Mutations in a minibinder against an archaeal NUDIX protein

The target is a NUDIX domain-containing protein from a Candidatus Aenigmatarchaeota archaeon.

Target sequence: MKIPRIVASVILKKENKILLVKEVLEDFNEHWIFPGGGVDFGETIFDAAKREVKEEIGLDIEIKEFLGFKEAIFPKYDYHTLIFFFMAEPLNNKIIKSDKILDARYFTKEEIKNLKLVQSAEWILEDVYKKGILG

Starting binder: SSFLSEEEKEQYRRLLQKAIQQVQQQLRMYREDPEFKNDEDREQYIRILEEMLQILEEYLEKISN

Folding the sequences together gives this model.
């Protein structure tokens, strides 16, 4: 029996922009998504958030706030997660993408409207906008 | 979503309960475990975990009614 995973995902804020990464997902389409990944055995959820951002885009972060959670279920691709979203700020500025990341950039609220986002990112962004995080 | 089957809703409840247990365990670690006493972000992480727990418990209560 497959066990659902816990994922730590990071909404990385710099000024009035947030960072998104472009990946090829399990449906083989390219989507913008927040950086993050699964919590490994023996680490805290904060360790996982920091590790995943460092691995994917080379940034160190300071976690500031919990923004909420969303469930993502795609049985066709064996994907079933509970995603915890944290707002964080970068401690350094140079993005160094891993090979799995097609692009990584900061976007304004208006620029995000033109992006093809994964569904969980669309959901959490409604909460981000309500909190005024992007002005 | 409110459109989940009864089986999917039960799996979701179990996932939420598991997540609550994990948050509670991490709270205990940051509050009580000597390894975590000197983490410079300890108090901020405790506050974050407390908020996470409150939100998860409220949501679980909503979907259990």
């Amino acid at each position: 029996m497959k066990i659902p995973r816990i994922v730590a995902s990071v909404i990385l804020k710099k000024e009035n922009k947030i960072l998104l990464v472009k990946e090829v997902l399990e449906d083989f389409n390219e989507h913008w998504i927040f950086p993050g990944g699964g919590v490994d055995f023996g680490e805290t959820i904060f360790d996982a958030a920091k590790r995943e951002v460092k691995e994917e885009i080379g940034l160190d972060i300071e976690i500031k706030e919990f923004l909420g959670f969303k469930e993502a279920i795609f049985p066709k691709y064996d994907y079933h997660t509970l995603i915890f979203f944290f707002m964080a700020e970068p401690l350094n500025n140079k993005i160094i993408k891993s090979d799995k990341i097609l692009d990584a950039r900061y976007f304004t609220k208006e620029e995000i409207k033109n992006l093809k986002l994964v569904q969980s990112a669309e959901w959490i962004l409604e909460d981000v906008y309500k909190k005024g995080i992007l002005g | 979503s409110s459109f989940l089957s009864e089986e999917e809703k039960e799996q979701y409840r179990r996932l939420l309960q598991k997540a609550i247990q994990q948050v509670q365990q991490q709270l205990r670690m940051y509050r009580e475990d000597p390894e975590f006493k000197n983490d410079e972000d300890r108090e901020q992480y405790i506050r974050i975990l407390e908020e996470m727990l409150q939100i998860l418990e409220e949501y679980l209560e909503k979907i259990s009614n």

The structures and effects described here are all computed, and none was measured.

1. The M52F variant is predicted to bind the target worse than the template, our running best design. Met52, on the binder's second helix, lies against target Phe66, Phe84 and Phe86. A rigid ring may fit among them less easily than a flexible methionine, though the mutant cannot be placed reliably.

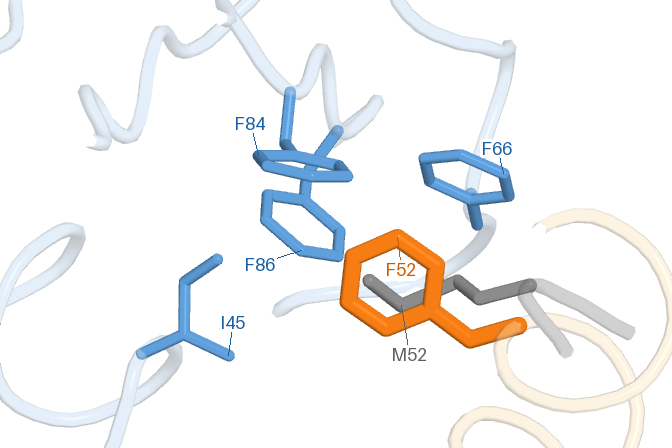
M52F near target Ile45, Phe66, Phe84 and Phe86, with the old side chain gray, the new one orange and target residues blue. These views use one predicted model apiece and draw its polar contacts as dashes; a bond that most other predictions lack is treated as absent in the text.

2. Y45I/I48E/Y59M weakens predicted binding. In the template's second helix, Tyr45 touches target Phe46 and hydrogen-bonds to Lys50, Ile48 meets Phe46 and Phe86, and Tyr59 rests on Phe69. The mutant's pose is uncertain, but losing the hydroxyl at 45 or putting a carboxylate beside aromatic rings could each be costly.

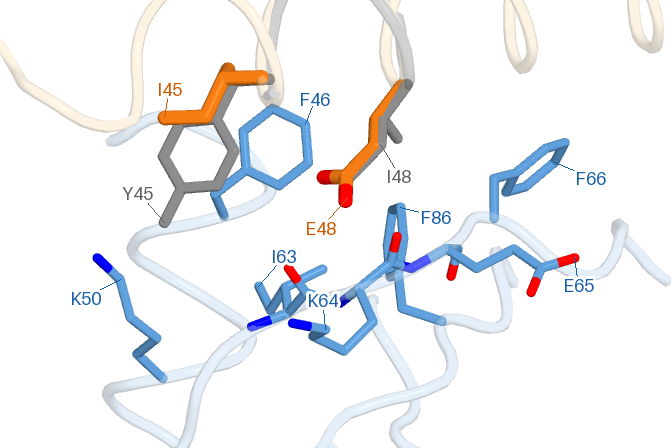
I48E and Y45I, overlaid on the template's pose, near target Phe46, Lys50, Phe66 and Phe86.

3. The binder bearing A19M is expected to stick less well than the template. Ala19, on the first helix, just grazes target Ile6, Leu82 and Phe84. That might look like a cavity to fill, but I suspect there is too little room for methionine. No dependable pose is available to check this.

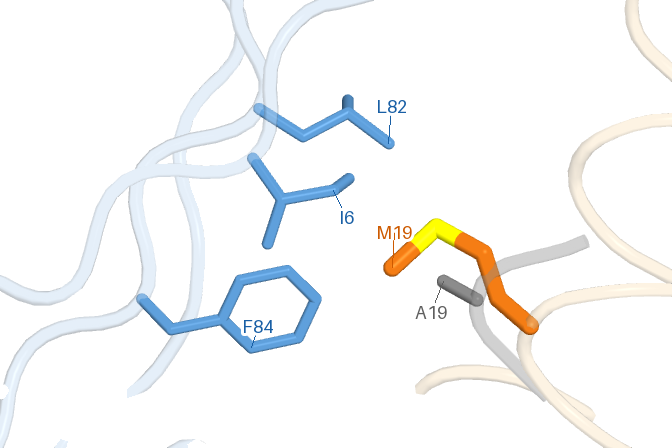
A19M beside target Ile6, Leu82 and Phe84.

4. The F36W form is modelled to grip the target about as tightly as the template. Phe36, in the loop between the binder's helices, leans on target Thr44. A larger ring brings no evident benefit, and its placement is unresolved. The template stays.

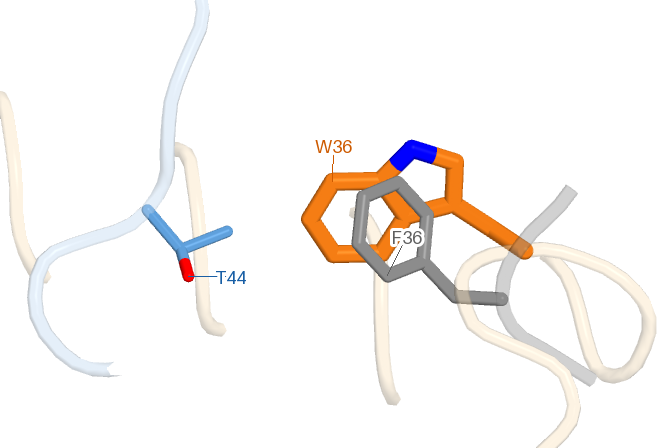
F36W beside target Thr44.

5. The L15M/E51T variant is predicted to bind worse. Binder Leu15, on the first helix, contacts target Pro4 and Leu82, while Glu51, on the second, only brushes Phe66. Threonine is a poor helix former, which might contribute, but with paired mutations and an uncertain pose the cause stays open.

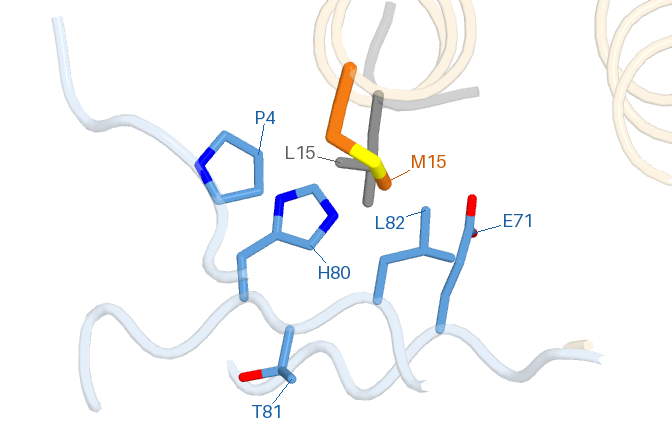
L15M among target Pro4, Glu71, His80, Thr81 and Leu82.

6. A19L/L56Y weakens computed binding. Binder Leu56, on the second helix, nestles against target Phe69 and Phe84, and Ala19 also approaches Phe84. Enlarging both could crowd this patch and hold the helices off the surface. The mutant has no trustworthy pose, so this is an inference.

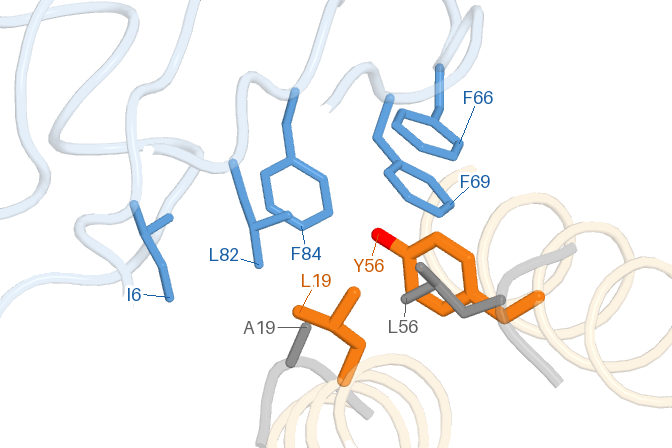
L56Y and A19L with target Ile6, Phe66, Phe69, Leu82 and Phe84.

7. The binder bearing Y30L/L56E is expected to stick less well, and its position is again unclear. Tyr30, on the first helix, hydrogen-bonds to target Thr44 and lies against it and Phe46. Leucine cannot make that bond, and glutamate at 56 would bring a charge up to target Phe69 and Phe84. Either could explain the loss.

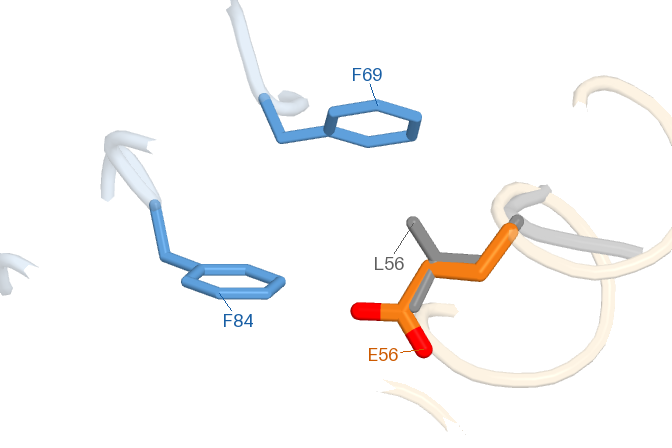
L56E beside target Phe69 and Phe84.

8. The Y12F/Y45F form is modelled to grip about as tightly, so the template stays. Binder Tyr12, on the first helix, rests on target Glu71, and Tyr45 bonds to target Lys50. Both rings survive while both hydroxyls go. Although the pose is uncertain, this suggests that neither hydroxyl is essential here.

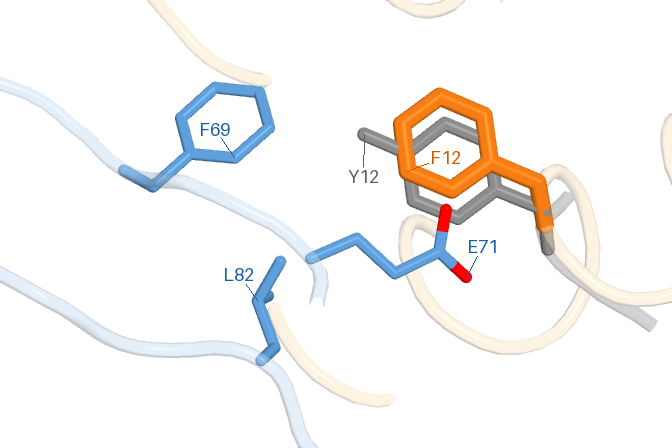
Y12F near target Phe69, Glu71 and Leu82.

9. The Y12I/L56Y variant is predicted to bind worse and cannot be positioned with confidence. It replaces the ring resting on target Glu71 and again offers a bulky tyrosine to target Phe69 and Phe84. L56Y is shared with mutant 6, which makes it the likelier culprit, though it is never tested alone.

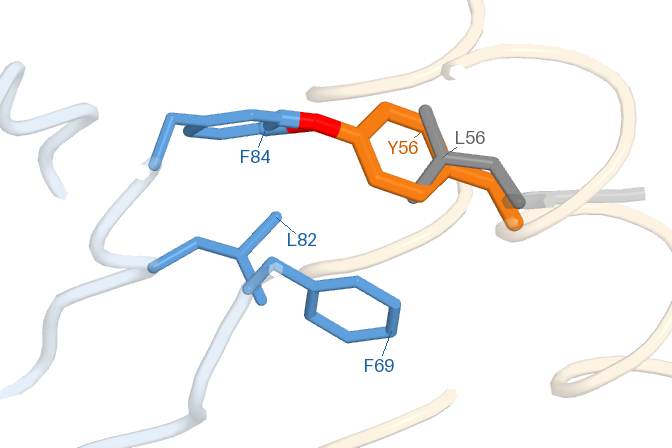
L56Y near target Phe69, Leu82 and Phe84.

10. L15R/M52V weakens predicted binding. Arginine brings a long, charged chain to where Leu15 meets target Pro4 and Leu82. Valine may be too short to cover the target phenylalanines that Met52 reaches, and it favors helices less. Without a reliable pose I cannot separate these effects.

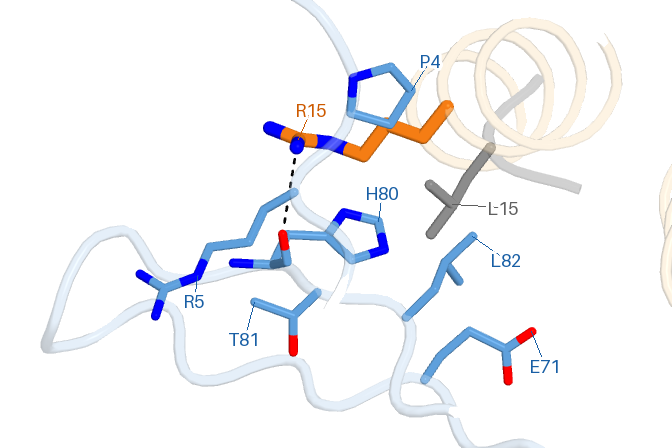
L15R among target Pro4, Arg5, Glu71, His80, Thr81 and Leu82.

11. The binder bearing Y12L/Y30S is expected to stick less well. Its pose is unsettled, but serine is probably too short to reproduce Tyr30's contacts with target Thr44 and Phe46. Both weaker mutants that alter position 30 remove its ring, although a contribution from Leu12, near target Glu71, cannot be excluded.

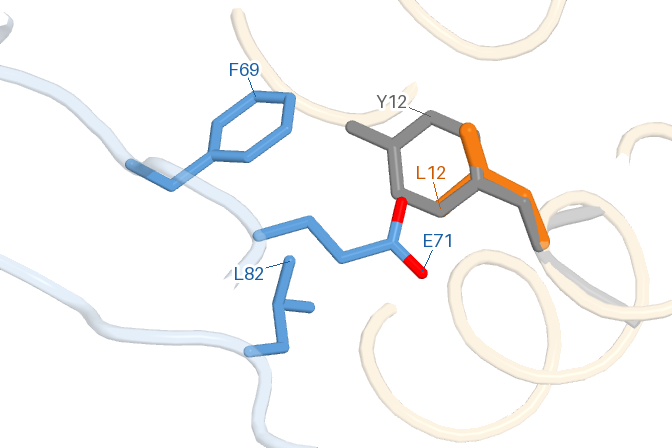
Y12L, overlaid on the template's pose, near target Phe69, Glu71 and Leu82.

12. The L15Q/E51Q form is modelled to grip more tightly and becomes the template. Gln15 keeps the contact with target Pro4 but gives up Leu82, and Gln51 skims target Phe66 as glutamate did. These contacts do not explain the gain. An uncharged amide at 15 may suit the polar groups nearby, or removing the charge at 51 may help.

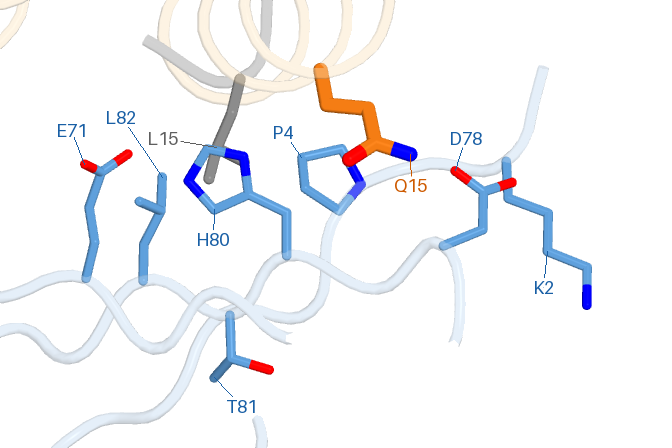
L15Q among target Lys2, Pro4, Glu71, Asp78, His80, Thr81 and Leu82.

13. The F36Y variant is predicted to bind much better and is carried forward. Tyr36 leans on target Thr44 as phenylalanine did, and binder Ala19 now touches target Pro4. The added hydroxyl is the only chemical change, so it earns the credit. It may suit this polar edge better than phenylalanine or tryptophan, but it shows no new hydrogen bond here, and the size of the gain is unexplained.

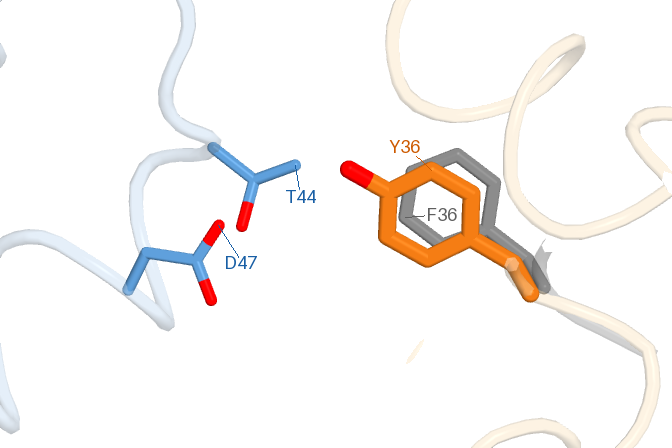
F36Y with target Thr44 and Asp47.

14. Q44K/Y59R strengthens computed binding and gives the next template. Gln44, on the binder's second helix, hydrogen-bonds to the backbone of target Ile63 and Lys64. Lysine keeps the Ile63 bond and adds a salt bridge to Glu62. Arg59 stays on target Phe69 but loses the packing and hydrogen bond that Tyr59 has by now formed with Glu71. Elsewhere, binder Tyr36 gains a hydrogen bond to target Asp47 and Met29 reaches Thr44, while Tyr12 shifts from target Ile73 to Glu71 and Ala19 leaves Pro4. Positive charge near target glutamates is a plausible benefit, though neither mutation is isolated.

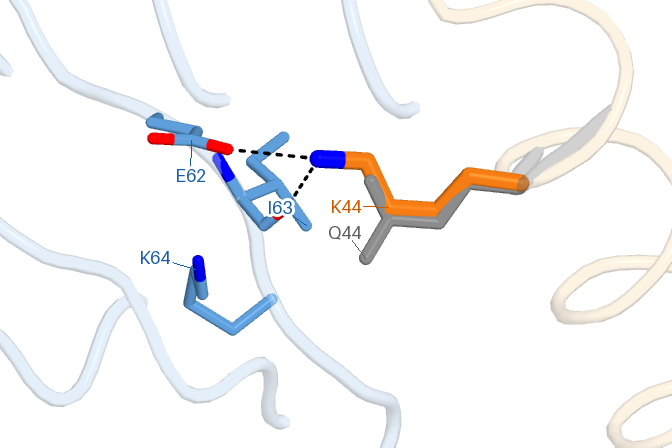
Q44K with target Glu62, Ile63 and Lys64.

15. The binder bearing Q26R/L56D is expected to stick far less well than the template and has no convincing pose. Gln26, on the first helix, lies against target Thr44 and Ile45 and hydrogen-bonds to the Ile45 backbone. Arginine may be too large for that spot, and aspartate at 56 would press a poorly solvated charge against target Phe69 and Phe84.

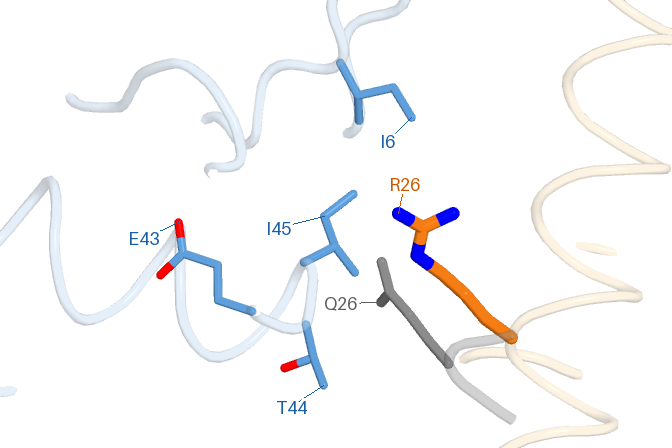
Q26R near target Ile6, Glu43, Thr44 and Ile45.

16. The I48Q/L56F form is modelled to grip far less tightly. Ile48 contacts target Phe46, Glu65, Phe66 and Phe86, whereas glutamine retains only Phe46. Phe56 keeps target Phe69 but trades Phe84 for Phe66. The first helix also rearranges its contacts, with Gln15 leaving target Pro4 and His80 for Glu71. I read this as disrupted hydrophobic packing, to which either mutation could contribute.

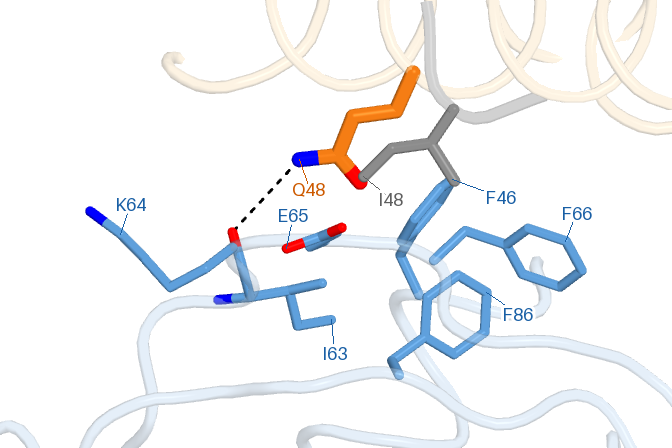
I48Q with target Phe46, Ile63, Lys64, Glu65, Phe66 and Phe86.

17. The Q11A/Y12I/Q26D variant is predicted to bind better and is kept. Ala11 grazes target Ile73 and His80, where glutamine grazed Asp78. Ile12 retains target Glu71 and adds Ile73. Asp26 keeps the Thr44 contact and the bond to the Ile45 backbone, though it no longer packs against Ile45. Binder Gln15 exchanges its hydrogen bond to target His80 for bonds to the backbone of Ala72 and Thr81. Smaller neighbours may let it settle against these strands, but the three mutations cannot be credited separately. The result also supports blaming L56Y in mutant 9.

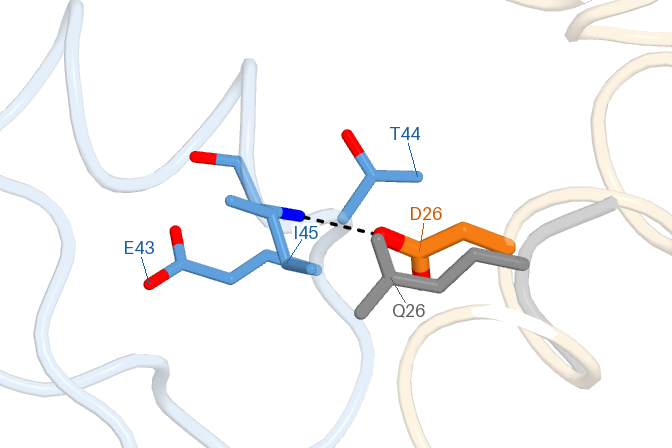
Q26D with target Glu43, Thr44 and Ile45.

Mutant 17 is the best design overall. It carries Q11A/Y12I/L15Q/Q26D/F36Y/Q44K/E51Q/Y59R, has a confidently modelled interface, and is predicted to bind far better than the starting binder.

Final binder: SSFLSEEEKEAIRRQLQKAIQQVQQDLRMYREDPEYKNDEDREKYIRILEQMLQILEERLEKISN

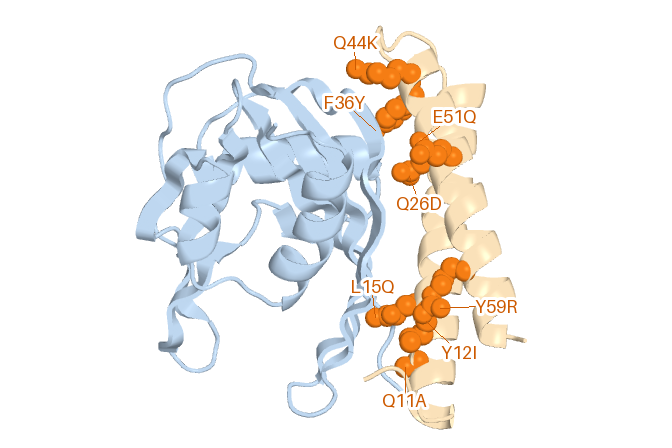
The final complex, with the target pale blue, the binder pale orange and side chains that differ from the start as orange spheres.

The predictions favor a nonpolar, nonaromatic centre on the binder. Ile48 and Leu49 cover target Phe46, while Met52, Ile55 and Leu56 cover the patch formed by Phe66, Phe69, Phe84 and Phe86. Small Ala19 fits against target Leu82 and Phe84. Every mutant that enlarges 19 or replaces 48, 52 or 56 is predicted to be weaker, so extra bulk, charge or polarity there is best avoided, with the caveat that only A19M and M52F are tested alone.

Around that centre, the predictions favor side chains matched to the target's polar groups. Tyrosines at binder positions 30 and 36 engage target Thr44, with Tyr36 also bonding to Asp47 and providing the clearest single gain. A ring at 45 rests on target Phe46. Gln15 and Asp26 hydrogen-bond to the target's backbone, whereas arginine at either position appears only in mutants predicted to be weaker. Compact Ala11 and Ile12 suit the region around target Ile73. Positive charge is favored at the ends of the second helix, where Lys44 and Arg59 form salt bridges with target Glu62 and Glu71 in the final model.